Designing a minibinder against the synaptotagmin-12 C2 domain

An exposed patch of β-sheet poses a mixed chemical problem. On this C2 domain of mouse synaptotagmin-12, isoleucines and phenylalanines lie among charged side chains and accessible backbone groups. A binder has to cover greasy surface while giving a partner to any polar group it takes away from water. All structures and binding effects described here are computed, and none has been measured.

The target sequence is: TLGQVEVSMDYDGASHTLHVAVLQGKDLLEREEATFESCFMRVSLLPDEQIVGISRIQRNAYSIFFDEKFSVPLDPTALEEKSLRFSVFGIDEDERNVSTGVVELKLSVLDLPLQPFSGWL

The starting design, a minibinder of 69 residues, is: MPEYYMKIKSVEPEGDELRIRVRIRRVDDPPKDAWYPFEVRIPASGDYRADAVARLKRETNAGKATLLN

Folding the sequences together gives this model.
């Protein structure tokens, strides 16, 4: 029923850098009312609305392998205040970007200075 | 960090700023038609192209941005 995205995150305290990988997705192109031929993902840092990265475009498939890795400078105190937003966009036949899914994840719930996160959202 | 090609589609003065609408695409995507609409706002200046590239790089966390037009 819902798209799922596998991600990983690692915070490098020495360089004050958040590493975010978007690995794969399932059921991202098939929606109740529409099917898209291709999609991409955007990762944003909230509340700033700063783009962390935009994935390459992936074509219609049951499982989609993005294999994207993004890095963004992030002060350690921001881990308590900020969230990541993972947005999936389908590209329709008129080449318009249509939002097909969103998930937000507070960084404070992940304990990233102590251990990396890997999982499905 | 991602690298983009960008094209400027319009430049509109708004007060003391320029509203610059662009289209961007990853350099490692096929050269198909899937371009992102994006917008930057910069202080009005005579050489707005370099400023728009710099602002886009910052706002998209880009490693490099190359203006095609």
């Amino acid at each position: 029923t819902l798209g799922q995205v596998e991600v990983s995150m690692d915070y490098d305290g020495a360089s004050h850098t958040l590493h975010v990988a978007v690995l794969q997705g399932k059921d991202l192109l098939e929606r109740e009312e529409a099917t898209f031929e291709s999609c991409f993902m955007r990762v944003s840092l909230l509340p700033d609305e700063q783009i962390v990265g935009i994935s390459r475009i992936q074509r219609n498939a049951y499982s989609i392998f993005f294999d994207e890795k993004f890095s963004v400078p992030l002060d350690p105190t921001a881990l308590e205040e900020k969230s990541l937003r993972f947005s999936v966009f389908g590209i329709d036949e008129d080449e318009r970007n249509v939002s097909t899914g969103v998930v937000e994840l507070k960084l404070s719930v992940l304990d990233l200075p102590l251990q990396p996160f890997s999982g499905w959202l | 960090m991602p690298e983009y090609y960008m094209k400027i589609k319009s430049v509109e003065p708004e007060g003391d700023e320029l509203r610059i609408r662009v289209r961007i695409r990853r350099v490692d995507d096929p050269p198909k038609d899937a371009w992102y609409p994006f917008e930057v706002r910069i202080p009005a200046s005579g050489d707005y192209r370099a400023d728009a590239v710099a602002r886009l790089k910052r706002e998209t966390n880009a490693g490099k941005a190359t203006l095609l037009n």

Each mutant is made from, and compared with, the best design so far, called the reference. The starting design is the first reference.

D28N is less likely to bind, by the model. The binder's Asp28 lies in a loop against the target's Arg56, and with asparagine there the binder has no reliable placement. The two side chains are nearly the same size, so the loss of negative charge beside an arginine is a plausible cause.

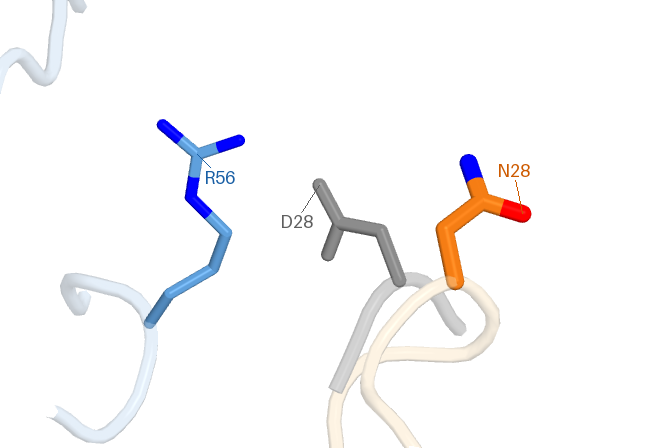
D28N is shown beside the target's Arg56, with the old side chain in gray, the new one in orange and the target in blue. Throughout, dashed lines are the polar contacts of just the one model drawn; the description keeps to bonds found in a majority of the models.

Y4E is strongly disfavored by the calculation. Tyr4, on the binder's first strand, only grazes the target's Ile54, yet the mutant yields no dependable complex. So light a contact hardly explains the loss. A charge beside a hydrophobic residue may be costly, or the ring may support the binder's own fold.

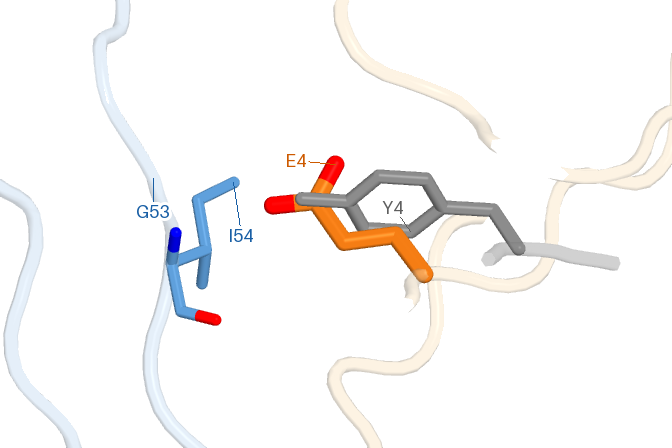
Y4E is laid onto the reference pose, near the target's Gly53 and Ile54.

I42V makes essentially no computed difference. Neither isoleucine nor the shorter valine at this position on the binder's third strand keeps in touch with the target. The reference retains Ile42.

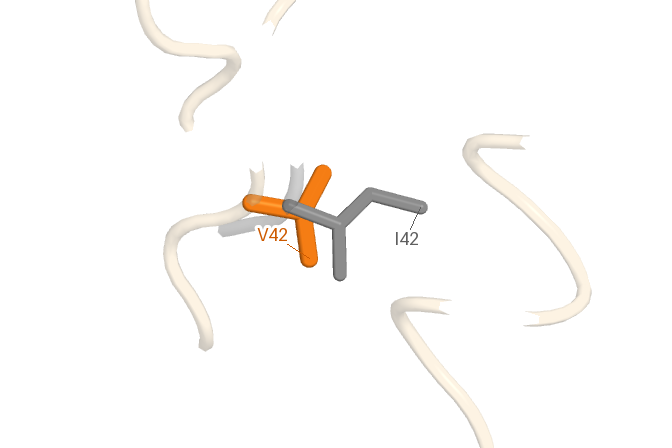
I42V is shown with no target residue near enough to draw.

E59R is computed to be favorable, and this mutant becomes the reference. Glu59, in the binder's helix, only brushes the target's Ile51. Arg59 uses its backbone to hydrogen-bond with the target's Gln50 and with the backbone of Ile51, and the backbone of the neighboring binder residue, Arg58, also gains a bond to Gln50. Because these are main-chain bonds, the benefit may come from how the helix sits rather than from the new charge.

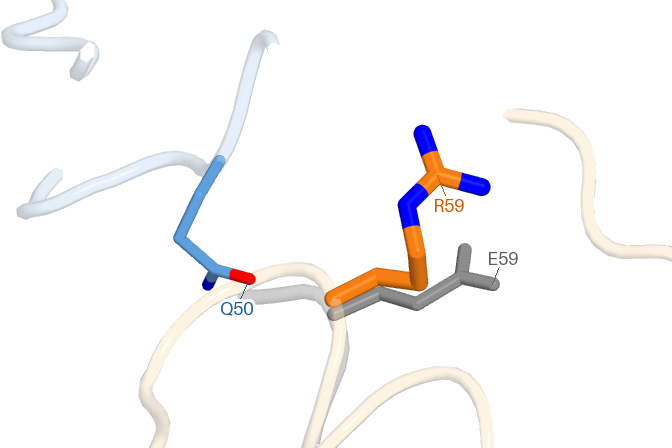
E59R is shown with the target's Gln50.

With N61M the binder is far less likely to bind, by the model. Its loop residue Asn61 hydrogen-bonds to the target's backbone at Val52 and Ser71 and rests against Val52 and Val72. An amide can both donate and accept hydrogen bonds, which suits exposed backbone. Methionine cannot take over that role, which probably explains why the mutant has no well-defined position on the target.

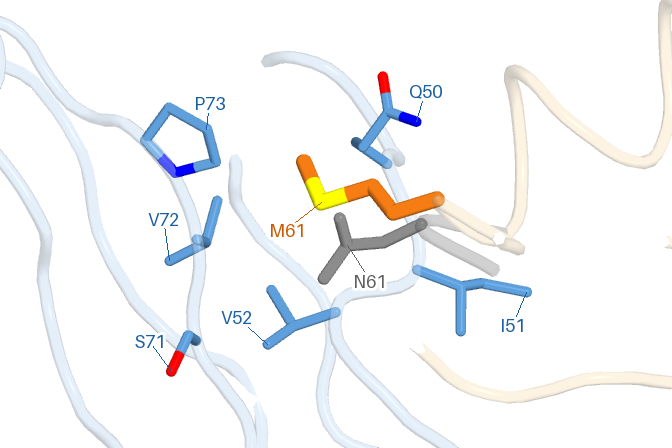
N61M is shown among the target's Gln50, Ile51, Val52, Ser71, Val72 and Pro73.

A34G is favored by the calculation and is carried forward. In the reference, the binder's loop residue Ala34 lightly touches the target's Ile57. Gly34 lightly touches both Ile57 and Ile91, and the binder's Tyr36 gains packing against the target's Phe89. Glycine allows backbone angles that other residues resist, so it may let the loop and adjoining strand settle more closely.

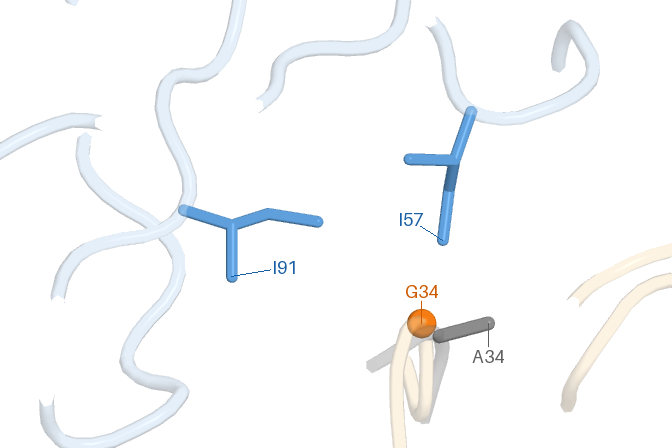
A34G is shown with the target's Ile57 and Ile91.

R26M+D29E+R58V is computed to be very unfavorable. In the reference, Arg26 on the binder's second strand forms a salt bridge with the target's Glu68 and a hydrogen bond to the backbone of Ile54, despite the like charge of the target's Arg56 nearby. The binder's loop residue Asp29 lies against Arg56 and Ile57 and bonds to the Ile57 backbone, while its Arg58 makes the main-chain bond to Gln50. The mutant cannot be placed with confidence. Methionine lacks arginine's polar end, glutamate reaches farther than aspartate, and valine suits helices poorly, but their separate effects are unknown.

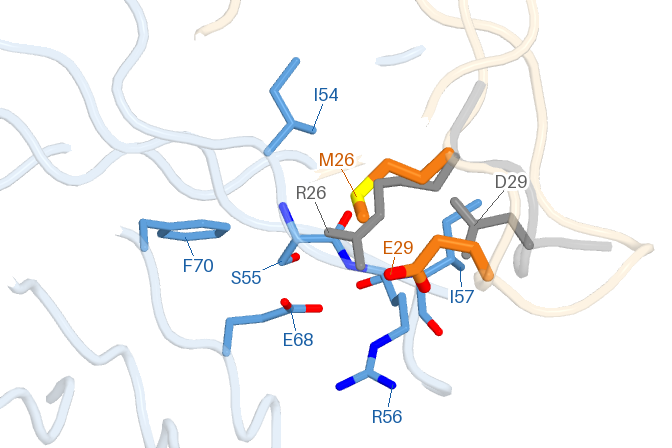
R26M and D29E are laid onto the reference pose, beside the target's Ile54, Arg56, Ile57 and Glu68.

P2I+P31D+Y36I is more likely to bind, by the model, and all three mutations enter the reference. Near the binder's N-terminus, Ile2 rests on the target's Phe70 as proline did. The loop residue Pro31 had no lasting contact, whereas Asp31 forms a salt bridge with the target's Arg59. On the third strand, Tyr36 lay against the target's Phe40, Arg42, Ile54 and Phe89 and hydrogen-bonded to Arg42. Ile36 has a purely hydrophobic set of partners in Phe40, Ile54 and Ile91.

Elsewhere, the binder's Arg23 gains a salt bridge with the target's Glu95, and its Pro37 meets the target's Asn97. The binder's Asp33 no longer sits close to the like charge of Glu95, while its Tyr4 loses packing with Ile54 and its Trp35 loses a backbone bond to Asn97. Better charge pairing and hydrophobic fit may both contribute, and no single mutation can take the credit.

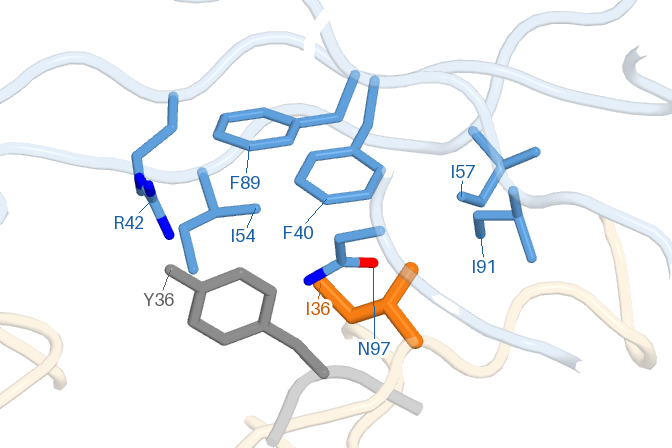
Y36I is shown with the target's Phe40, Arg42, Ile54, Ile57, Phe89, Ile91 and Asn97.

R59E, which restores the binder's original glutamate, is computed to be about neutral, so Arg59 stays. The backbone bond to the target's Gln50 gives way to glancing contact with Gln50 and Ile51. Meanwhile the binder's Lys9 pairs with the target's Glu95, and its Pro37 and Phe38 gain packing with Ile91 and Ile54, respectively. Arginine's earlier advantage does not reappear, which suggests that it depends on the rest of the sequence.

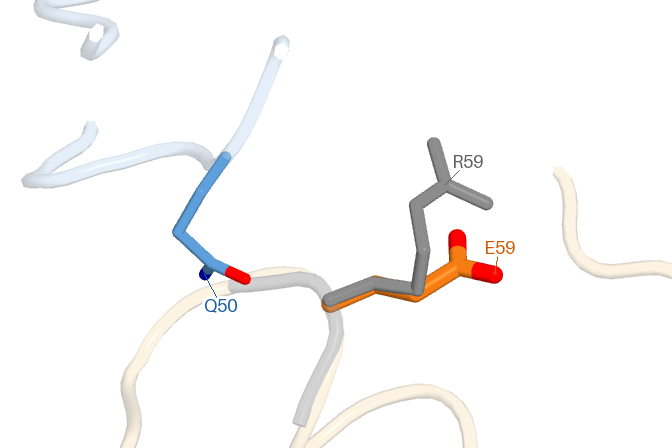
R59E is shown with the target's Gln50.

R23K is neither favored nor disfavored, and it is not adopted. Arg23, on the binder's second strand, makes a salt bridge with the target's Glu95, while Lys23 holds no steady contact. The binder's Ile36 picks up the target's Ile57. The bridge appears dispensable, as ion pairs exposed to water often are.

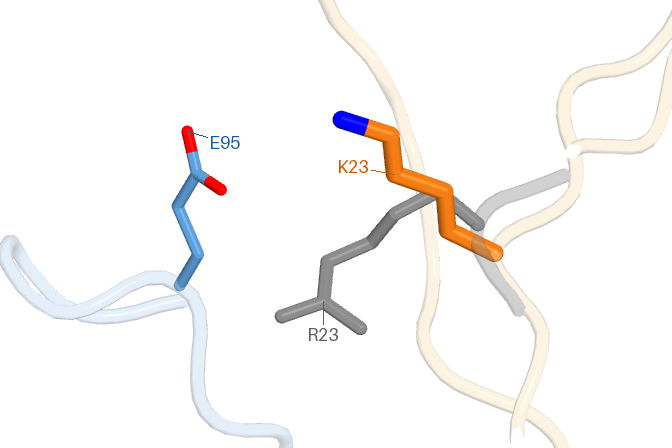
R23K is shown with the target's Glu95.

The calculation strongly disfavors D29Y. The binder's Asp29 lies against the target's Arg56 and bonds to the backbone of Ile57. Tyrosine instead bonds to the target's Glu68 and Ile54 backbone, both partners of the binder's Arg26 in the reference, and leans on Ser55 and Arg56. The binder shifts, gaining contacts with Arg56 and Ile57, but its Arg26 loses the bond to Ile54 and its Ile2 leaves Phe70. The new contacts apparently do not repay the disruption.

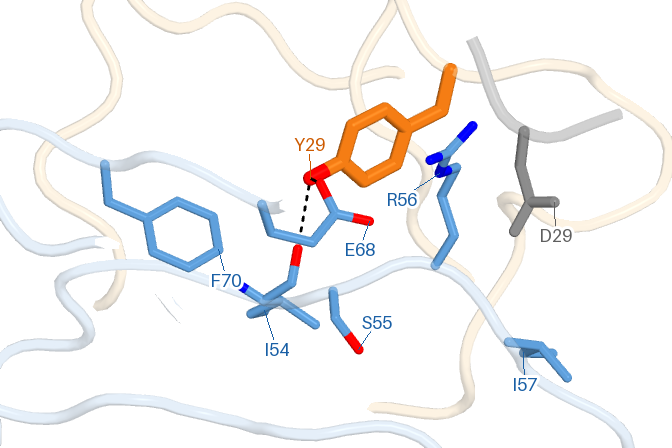
D29Y is shown with the target's Ile54, Ser55, Arg56, Ile57, Glu68 and Phe70.

R23W is about as likely to bind as the reference, by the model, and Arg23 is kept. The binder's tryptophan lies against the target's Glu95 in place of the salt bridge. Together with the lysine mutant, this suggests a position that tolerates quite different chemistry.

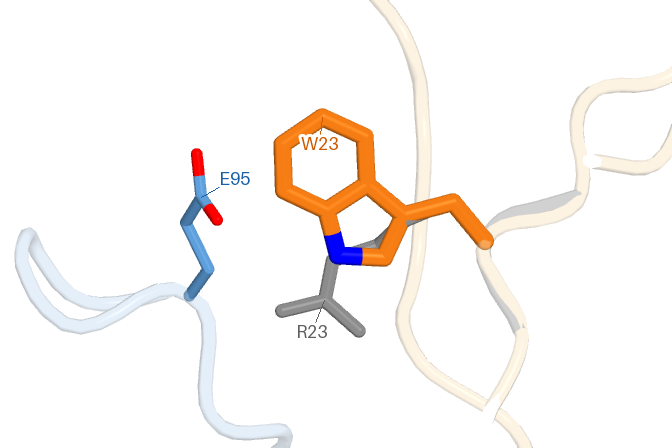
R23W is shown with the target's Glu95.

T66I leaves the prediction essentially unchanged, and the reference stands. On the binder's fourth strand, neither the polar threonine nor the hydrophobic isoleucine makes persistent contact with the target.

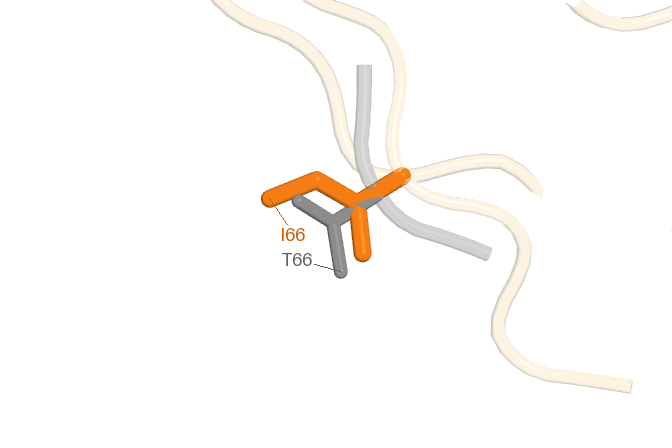
T66I is shown with no target residue close enough to appear.

R26E+D33Y+R58Q is much less likely to bind, by the model, and gives no trustworthy pose. Glutamate at binder position 26 would face the target's Glu68 with a like charge, and it cannot replace arginine as a donor to the Ile54 backbone. The binder's loop residue Asp33 only skims the target's Arg59, and its Arg58 bonds to Gln50 through the main chain. The charge reversal is thus the natural suspect, but both mutants that replace Arg26 also replace Arg58, so the cause is not isolated.

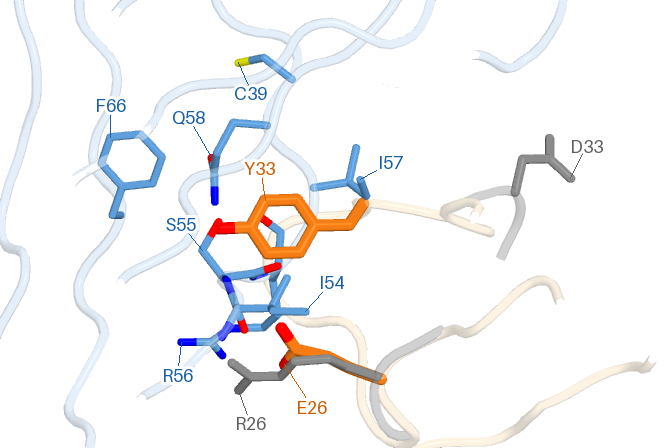
D33Y and R26E are laid onto the reference pose, near the target's Cys39, Ile54 through Gln58, and Phe66.

G34N is computed to be unfavorable. The binder's Asn34 packs against the target's Ile57, which glycine only brushes, and Ile36 gains contact with it too. Added contact does not account for this result. Since glycine is preferred to both alanine and asparagine, small size or backbone freedom probably matters more here.

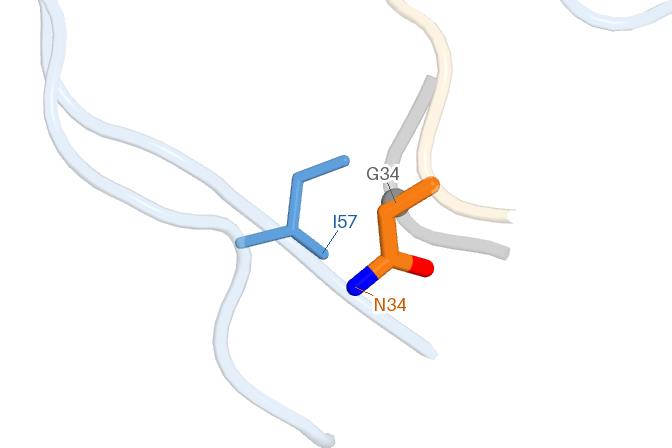
G34N is shown with the target's Ile57.

D29W is disfavored by the calculation. Tryptophan spreads over the target's Ile54, Ser55 and Arg56 but gives up aspartate's bond to the Ile57 backbone. The binder shifts, so that its Lys9 reaches the target's Asp94 and Glu95 and its Ile36 meets Ile57. As with tyrosine, Ile2 comes off Phe70 and Arg26 loses its bond to Ile54, although the penalty is smaller. Both rings seem too bulky to preserve the arrangement that aspartate allows.

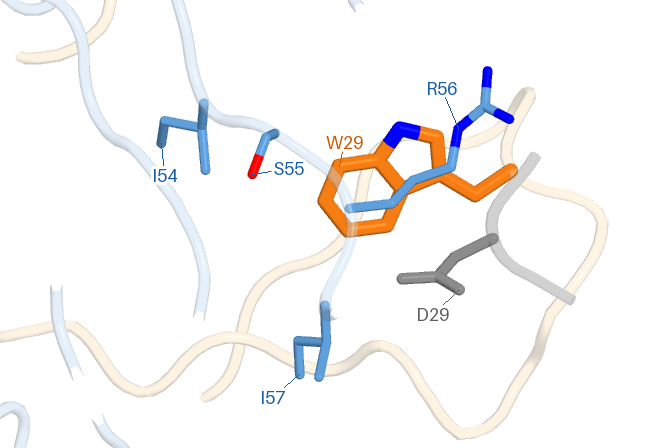
D29W is shown with the target's Ile54, Ser55, Arg56 and Ile57.

By the model, R59Q makes binding less likely. The binder's Gln59 loses the backbone bond to the target's Gln50 and just reaches Ile51, while its Lys9, Pro37 and Phe38 gain the same contacts as in R59E. Glutamate loses that bond too without a clear penalty, so the contacts do not explain the difference.

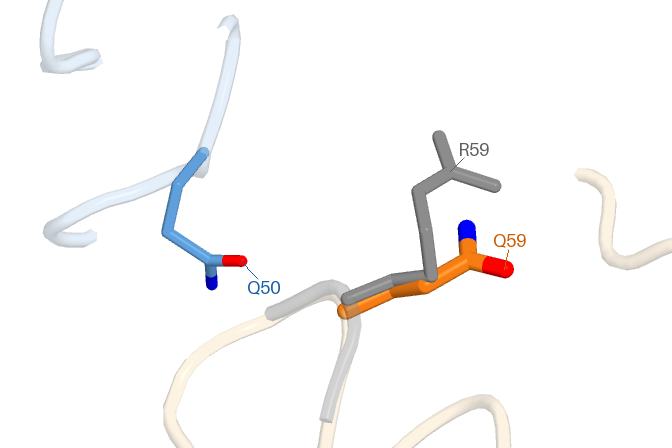
R59Q is shown with the target's Gln50.

The best design of the series carries P2I+P31D+A34G+Y36I+E59R. By the model it is far more likely to bind than the start, and its interface is predicted with confidence.

Its sequence is: MIEYYMKIKSVEPEGDELRIRVRIRRVDDPDKDGWIPFEVRIPASGDYRADAVARLKRRTNAGKATLLN

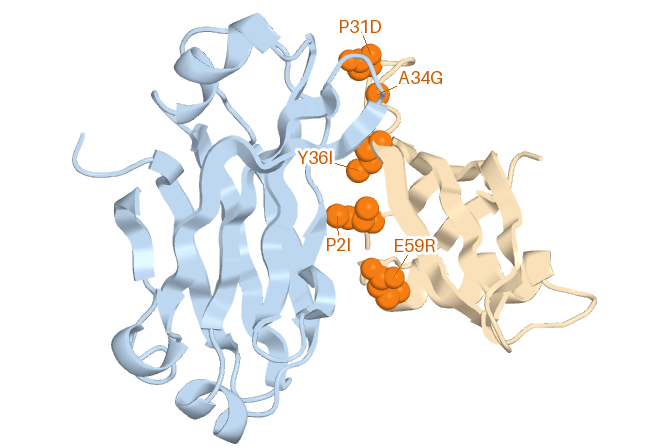
The final complex is shown with the target in pale blue, the binder in pale orange and the side chains that differ from the start as orange spheres.

The predictions favor a binder that satisfies this target's exposed backbone with well-placed polar side chains. These are asparagine at binder position 61 for the target's Val52 and Ser71, and a short aspartate at 29 for Ile57. Arginine at 26 serves both Ile54 and Glu68, although it is tested only in combination. Acidic residues suit the target's basic loop, with Asp28 beside Arg56 and Asp31 paired with the target's Arg59.

Hydrophobic cover comes from the binder's Ile36 on Phe40, Ile54 and Ile91, its Phe38 on Ile51 and its Ile2 on Phe70, with Ile2, Asp31 and Ile36 supported only as a group. Glycine is preferred at binder position 34. At 59, arginine is favored over glutamine, though glutamate matches it in the final background, and positions 23, 42 and 66 tolerate the replacements tried. The predictions argue against methionine at 61, aromatic bulk at 29, removing the charge at 28 and placing glutamate at 4.